User: The target is an HPr family phosphocarrier protein from Lentisphaerota.

Target sequence: MASSKVRVRNPKGIHVRPAGLIVSSIKDYEGKVEVVGREGKRASLQSVLSLLSLGLAEGDEVTVEVDGPDAEKVCEELSELFARHFDFPQQ

Starting nanobody sequence: QVQLVESGGGLVQPGGSLRLSCAASGIIFSEYNVGWYRQAPGKQRELVARSAVFGITLYADSVKGRFTISRDNDKSTVYLQMNSLKPEDTAVYYCNIEGVNDYGEVEDESWGQGTQVTVSS

The predicted pose of the binder on its target:
């Protein structure tokens, strides 16, 4: 079991495109991956809709939790994704 | 249209090594998740290794430490270096690529035709 805390840095938050990219990055991972947002609300990273339900905005702190193969490495890599600028805001 | 060209399979003795390659065309490769899956006779296709868009790499537990996925975005090519091969690694190995659309859905998934890897004494 690995856990890491990170802050969302994307100006538009984790909207549908960043959420999809994050969920797709761990497709078929043989472990459990969850994130914990405000008020302890939890989301599975197996579902784009679950991740979107957290309403993660710029500046929000998230806890990434991984239980599975190579959990420490995967947890750190996923935490970096949540802190990433996903570039061009859709105008 | 995405086109995938796989190479590198073959027959090898236990303990040997092989390197698989999969070259793609018609895409901006850096924007795609890429990976290798395998299917042995009578078994379901299983993940071997995956290289995600932003650098996350995943390995099946059974190959961790022995196999290494890498990608060269400039050449639109993904590789699988297979060391310390065992008879249980015998399977058809498939290259896979996936894009994600603006709605977060997997799009433009493509599979190679497969390359046979046989590990036998």
């Amino acid at each position: 079991m690995a856990s890491s805390k990170v802050r969302v840095r994307n100006p538009k938050g984790i909207h549908v495109r960043p959420a999809g990219l994050i969920v797709s990055s761990i497709k078929d991972y043989e472990g459990k991956v969850e994130v914990v947002g405000r008020e302890g609300k939890r989301a599975s990273l197996q579902s784009v809709l679950s991740l979107l339900s957290l309403g993660l905005a710029e500046g929000d702190e998230v806890t990434v939790e991984v239980d599975g193969p190579d959990a420490e490495k995967v947890c750190e890599e996923l935490s970096e994704l949540f802190a990433r600028h996903f570039d061009f805001p859709q105008q | 249209q995405v086109q995938l060209v796989e190479s590198g399979g073959g027959l090898v003795q236990p303990g040997g090594s092989l390197r698989l390659s999969c070259a793609a065309s018609g895409i901006i490769f850096s924007e795609y998740n890429v990976g290798w899956y395998r299917q042995a006779p009578g078994k379901q296709r299983e993940l071997v290794a995956r290289s995600a868009v932003f650098g996350i790499t995943l390995y099946a537990d059974s190959v961790k430490g022995r196999f290494t996925i890498s990608r060269d975005n400039d050449k639109s090519t993904v590789y699988l270096q297979m060391n310390s091969l065992k008879p249980e690694d015998t399977a058809v190995y498939y290259c896979n690529i996936e894009g994600v659309n603006d709605y977060g859905e997997v799009e433009d998934e493509s599979w190679g035709q497969g390359t046979q890897v046989t590990v036998s004494s």

All structures here are predicted, and the binding outcomes are computed from them rather than measured.

Should the binder swaps F54N and Y103S go into the affinity-maturation round?

Reply: No; they are predicted to undermine binding severely. The binder's F54, in CDR2, rests against target L21, L81, R84 and F86, while Y103 in CDR3 grazes target V16. Both swaps remove an aromatic ring, but the variant has no reliable pose to show which loss matters. The starting design remains the incumbent.

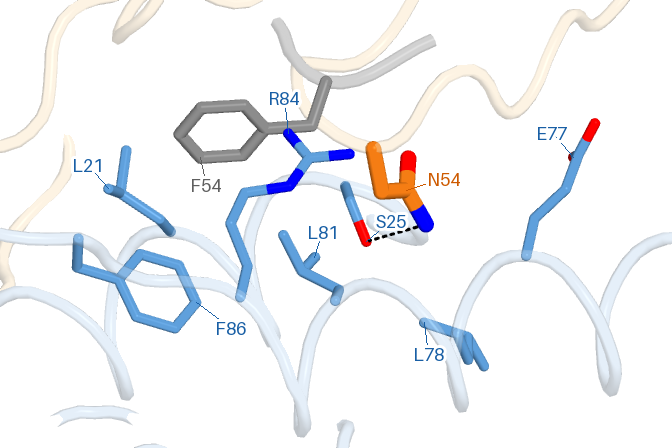
F54N beside target L21, L81, R84 and F86, with the old side chain gray, the new one orange and target residues blue. In every panel, a dashed line is a polar contact in that particular model; a bond that most other predictions lack is treated as absent in the text.

User: Does the I56R and T57V variant bind less or more avidly than the incumbent?

Reply: Far less avidly, by prediction. In CDR2, I56 lies against target E77, L78 and L81. T57 hydrogen-bonds through its backbone to target K73 and E77, and through its side chain to K73. The variant cannot be placed confidently, perhaps because arginine brings charge to a largely nonpolar patch and valine lacks the hydroxyl.

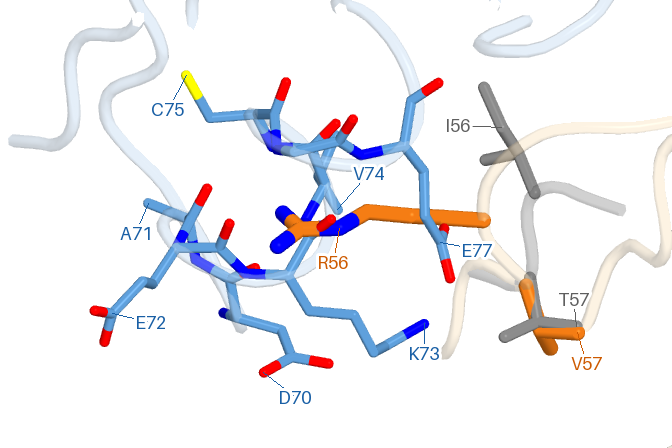
I56R and T57V laid onto the incumbent's pose, near target K73, V74 and E77.

User: Can I order I56K with G104W without worrying about losing binding?

Reply: No, predicted binding drops sharply, and no dependable pose emerges. Lysine puts a charge where I56 meets target L78 and L81. In CDR3, tryptophan adds bulk where G104 only brushes target V16, G20 and V48. Either could be responsible.

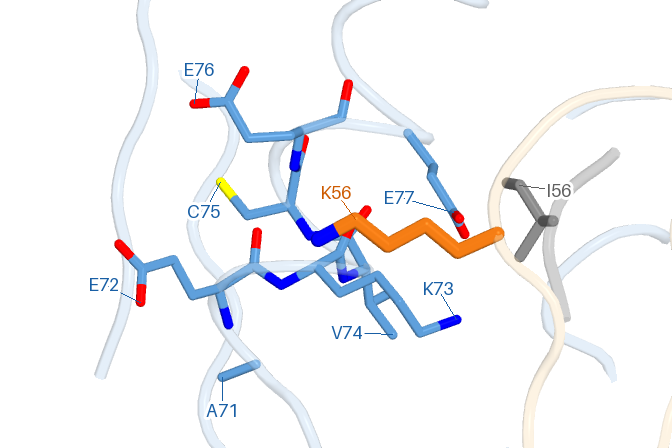
I56K overlaid on the incumbent's pose, near target K73, V74 and E77.

User: Would L58G with G104M disrupt binding to the target?

Reply: Yes, modelled binding is badly disrupted. Glycine removes the CDR2 side chain that nestles against target I26 and Y29, while methionine replaces a flexible CDR3 glycine that makes little contact. Lost nonpolar packing is a plausible cause, but the new pose is too uncertain to confirm it.

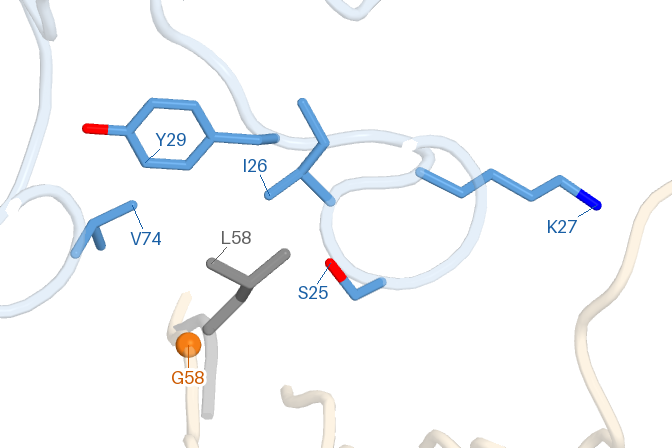
L58G laid onto the incumbent's pose, beside target I26 and Y29.

User: Say we engineer L58N and E98K into the binder. Gain, loss, or no real change in binding?

Reply: A large predicted loss, with no trustworthy pose. Asparagine offers target I26 and Y29 a polar amide in place of leucine. In CDR3, E98 forms a salt bridge with target K27, so lysine could turn attraction into repulsion.

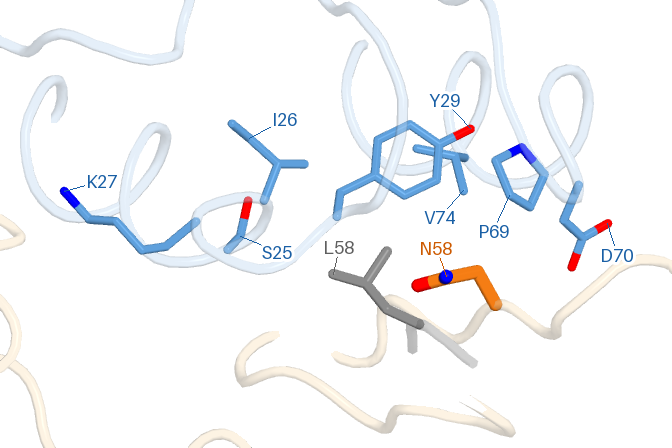
L58N near target I26, K27 and Y29.

User: Should I56A and T57I go into the affinity-maturation round?

Reply: No; they are expected to weaken binding greatly. Alanine has less reach than I56 toward target L78 and L81, and isoleucine cannot make T57's side-chain hydrogen bond to target K73. No clear pose results, so simply keeping both positions uncharged seems insufficient.

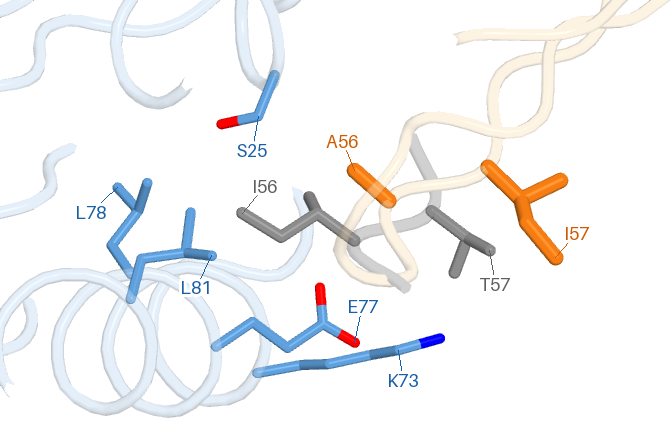
I56A and T57I with target K73, E77, L78 and L81.

User: Does I56F with T57R bind less or more avidly than the incumbent?

Reply: Less avidly, the prediction says. F56 keeps target E77 and L78 and adds S25, I26 and V74, but leaves L81. R57 merely skims target E77, giving up threonine's hydrogen bonds, and framework D61 loses target P69. The ring's wider contact apparently does not offset these losses.

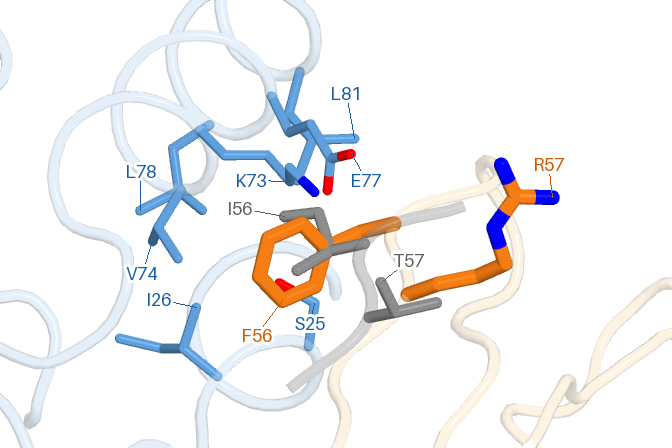
I56F and T57R among target S25, I26, K73, V74, E77 and L78.

User: Can I order N33Y with I56R without risking binding?

Reply: No, computed binding falls steeply. N33 in CDR1 hydrogen-bonds to target S24, and the longer tyrosine may not fit that spacing. Arginine again brings charge toward target L78 and L81. With the pose unresolved, both explanations remain tentative.

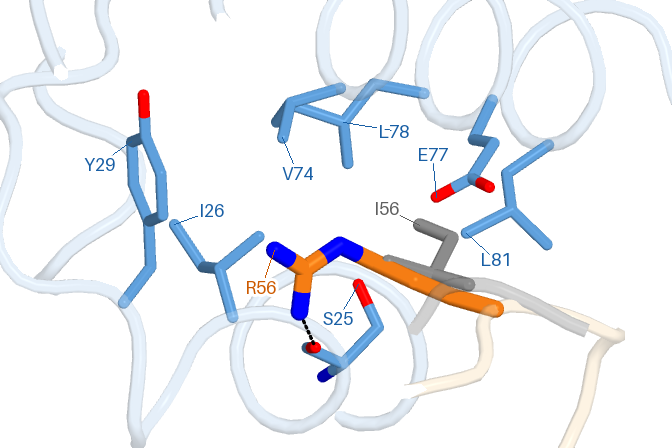
I56R near target I26, E77, L78 and L81.

User: Would N33F with R50G disrupt binding?

Reply: Yes, severe disruption is predicted. Phenylalanine cannot reproduce N33's hydrogen bond to target S24. In CDR2, glycine removes the arginine that bonds to the backbone of target S24 and leans on K27. Losing both holds on S24 may explain why no convincing pose appears.

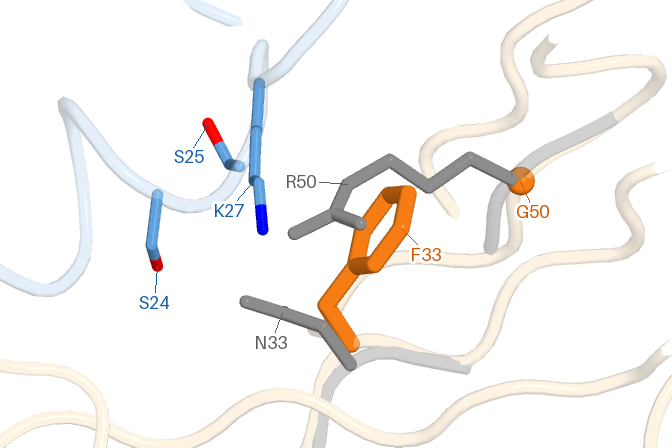
N33F and R50G overlaid on the incumbent's pose, with target S24, S25 and K27.

User: Say we introduce F54D and I56L. Gain, loss, or no real change?

Reply: A predicted gain, and this pair becomes the incumbent. D54 gives up much of phenylalanine's packing but keeps target L81 and adds a backbone hydrogen bond to target R84, whose positive charge may also suit aspartate. L56 retains target E77 and L78 while trading L81 for S25 and I26. Leucine branches farther from the backbone than isoleucine, which may help it span these two target helices. The step does not separate the swaps' contributions.

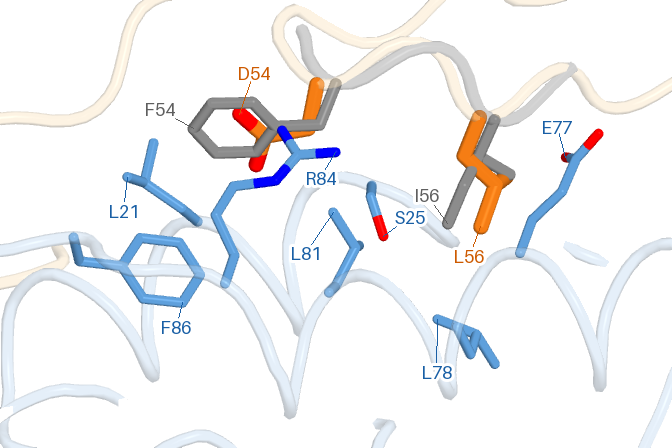
F54D and I56L with target L21, S25, E77, L78, L81 and R84.

User: Should L56I and L58F go into the affinity-maturation round?

Reply: No; modelled binding suffers greatly. Restoring I56 loses target S25 and I26, and F58 shifts from target I26 to D28 while keeping Y29. Framework Y37 loses its hold on target D28, and D54 its bond to target R84. New salt bridges join binder E31 to target R17 and binder R50 to target D28, though R50 also nears the like-charged target K27. The two leucines seem to fit around target I26 better.

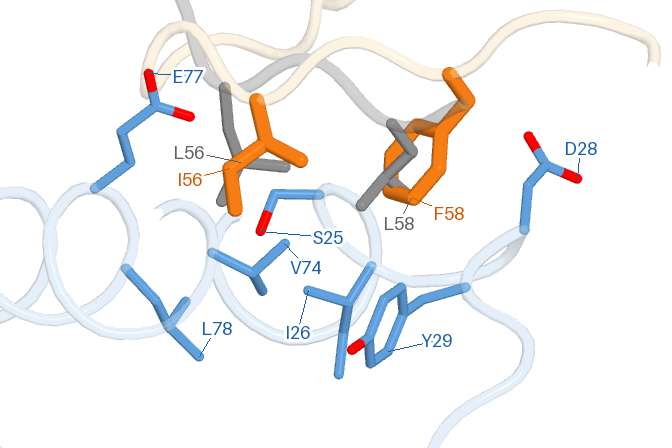
L56I and L58F beside target S25, I26, D28, Y29 and L78.

User: Does L56F with G104I bind less or more avidly than the incumbent?

Reply: Much less avidly, as computed. Phenylalanine enlarges the side chain lodged among target S25, I26, E77 and L78, and isoleucine may restrict CDR3 where glycine passes close to target V16, G20 and V48. There is no credible pose from which to identify the cause.

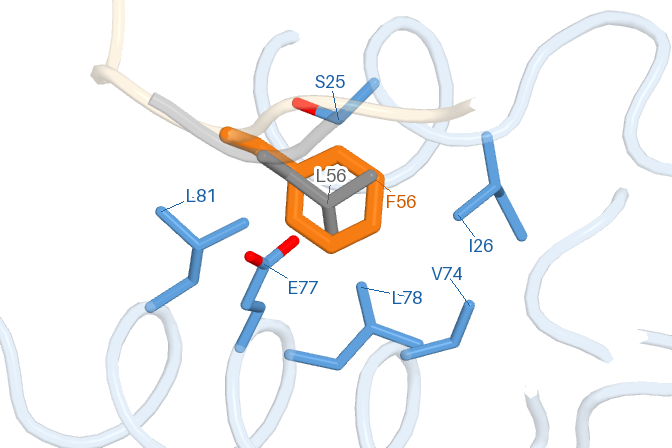
L56F among target S25, I26, V74, E77 and L78.

User: Can I order N33H with Y103W without worrying about losing binding?

Reply: Yes, binding is predicted to improve, and both swaps join the incumbent. H33 keeps the hydrogen bond to target S24 and now packs against it too. Where tyrosine only grazes target V16, W103 settles against V16, V48, L49 and L52, a nonpolar patch that plausibly suits its larger ring. Elsewhere, binder Y59 gains target K73, V106 gains target K27, V100 moves from target G20 and L21 to S24, and Y37 loses its packing on target D28. Neither swap can take sole credit.

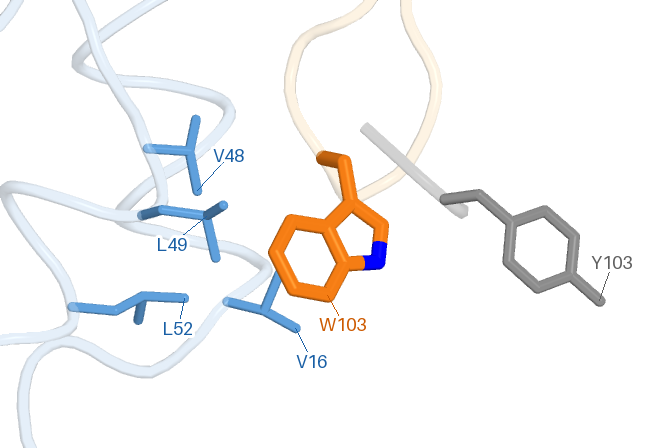
Y103W with target V16, V48, L49 and L52, the old binder laid onto the new pose.

User: Would H33T with A52L disrupt binding?

Reply: Yes, heavily, according to the prediction. Threonine may be too short to replace H33's bond and packing at target S24. In CDR2, the small A52 already touches target S25, so leucine could crowd it. The variant has no well-defined pose for checking either idea.

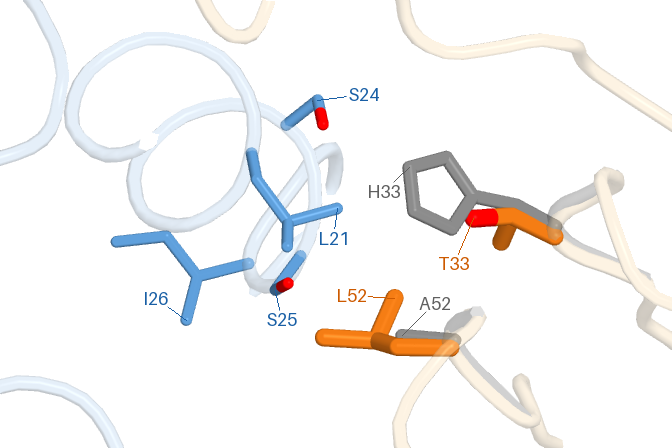
H33T and A52L laid onto the incumbent's pose, near target L21, S24 and S25.

User: Say we build in L56F and L58M. Gain, loss, or no real change?

Reply: A large computed loss. F56 keeps leucine's partners and adds target V74, but M58 exchanges target I26 for D28 while retaining Y29. Binder L47 also loses target D28, and Y59 loses target K73. Both replacements are hydrophobic, which suggests that shape matters here as well.

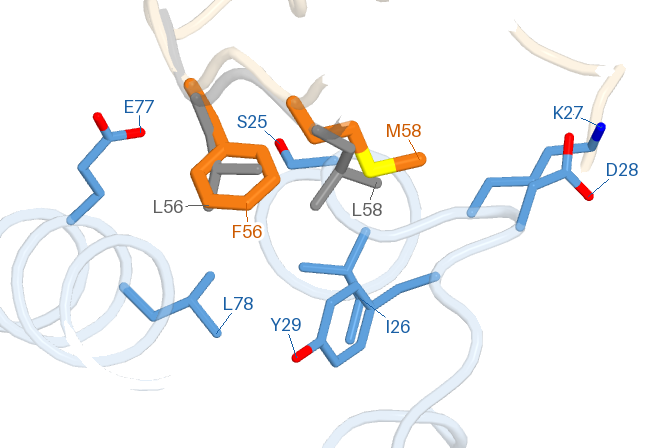
L56F and L58M with target I26, D28, Y29, E77 and L78.

User: Should V34A and D54T go into the affinity-maturation round?

Reply: Yes; they are predicted to boost binding, and both enter the incumbent. Position 34 in CDR1 has no consistent target contact with either residue. By this step D54 touches target L21 and L81, hydrogen-bonds to S25 and makes a backbone bond to R84, and T54 does the same. Threonine's methyl and hydroxyl may suit this mixed surface, but the contacts do not explain the gain.

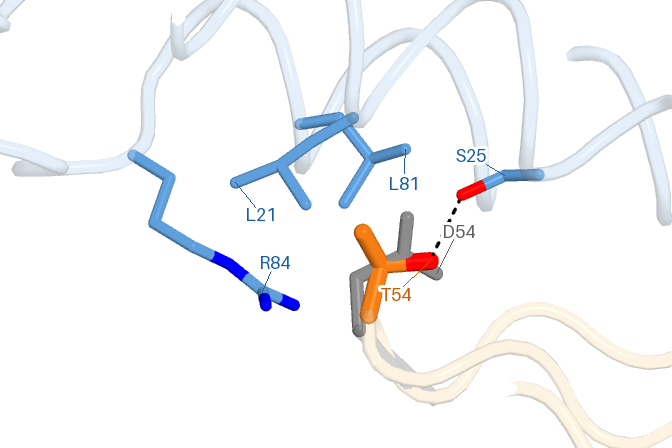
D54T beside target L21, S25, L81 and R84.

User: Does V53E with D102V bind less or more avidly than the incumbent?

Reply: Less avidly, in the model. Position 53 in CDR2 only brushes target L21 before and after, as does position 102 in CDR3 with target V16, R17 and G20. Binder R50 even gains contact with target K27, so the contacts leave the loss unexplained. D102 salt-bridges target R17 in the starting design, and its charge may still help at a distance.

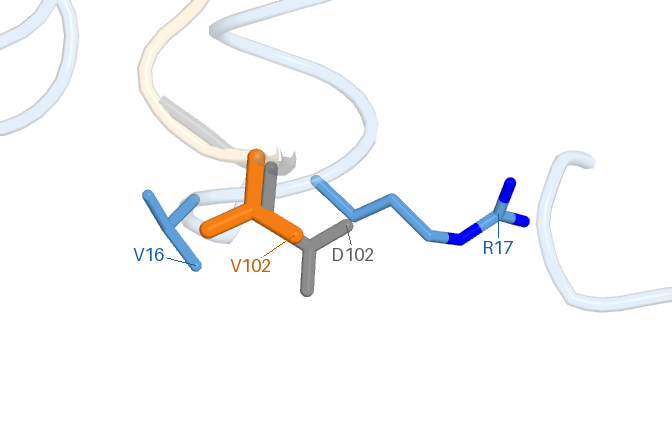
D102V near target V16 and R17.

User: Can I order R50H with A52N without risking binding?

Reply: No, expected binding drops a long way, and the pose becomes uncertain. R50 hydrogen-bonds to the backbone of target S24 and S25, which the shorter histidine may not reach. Asparagine adds bulk where A52 sits against target S25.

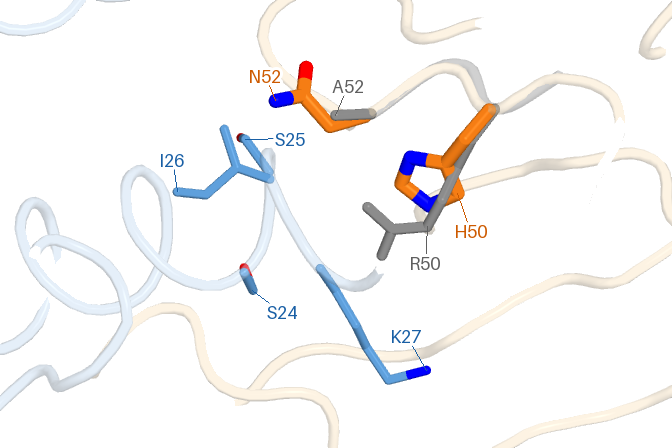
R50H and A52N overlaid on the incumbent's pose, with target S24, S25 and K27.

User: Would T57G with D102S disrupt binding?

Reply: Yes, predicted binding weakens. G57 keeps the backbone bond to target E77 but loses threonine's bonds to K73. Of D102's faint contacts, S102 retains only target R17, and the neighboring W103 comes away from target V48, L49 and L52. The swaps may thus loosen both CDR2 and CDR3.

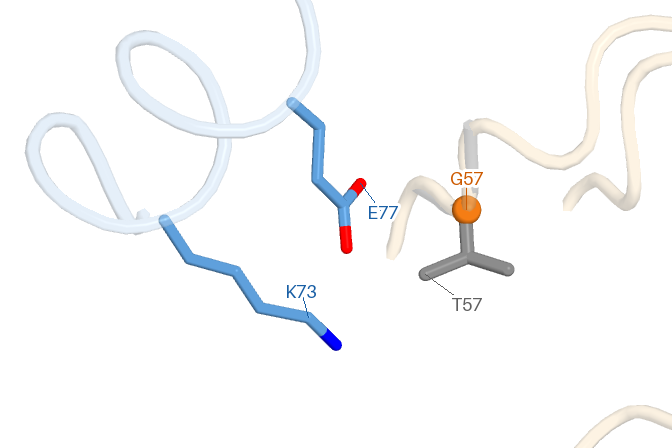
T57G beside target K73 and E77.

User: Which design is best overall, and what does this target want from a binder?

Reply: The incumbent, carrying N33H, V34A, F54T, I56L and Y103W, is predicted to bind far better than the start, with a confidently modelled interface.

Final sequence: QVQLVESGGGLVQPGGSLRLSCAASGIIFSEYHAGWYRQAPGKQRELVARSAVTGLTLYADSVKGRFTISRDNDKSTVYLQMNSLKPEDTAVYYCNIEGVNDWGEVEDESWGQGTQVTVSS

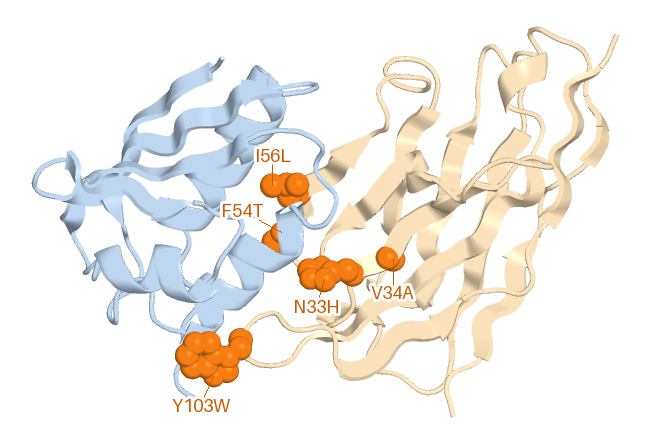
The whole final complex, with the target pale blue, the binder pale orange and side chains that differ from the start as orange spheres.

Because the swaps come in pairs, preferences at single positions are inferences. The predictions favor a CDR2 that spans two target helices, with leucines at binder positions 56 and 58 around target I26 and threonine at 57 bonding to target K73 and E77. They also favor a small polar threonine at 54 by target S25 and R84, a compact alanine at 52, and a long arginine at 50 reaching the backbone of target S24 and S25.

Beyond CDR2, the favored binder has H33 bonding to target S24, framework Y37 bonding to target D28, an acidic E98 paired with target K27, and a broad W103 covering target V16, V48, L49 and L52.

The predictions argue against positive charge, alanine or phenylalanine at binder position 56, replacing R50, T57, L58 or D102, enlarging A52 or G104, and reversing the charge at 98. Extra bulk seems useful only where a matching surface can receive it.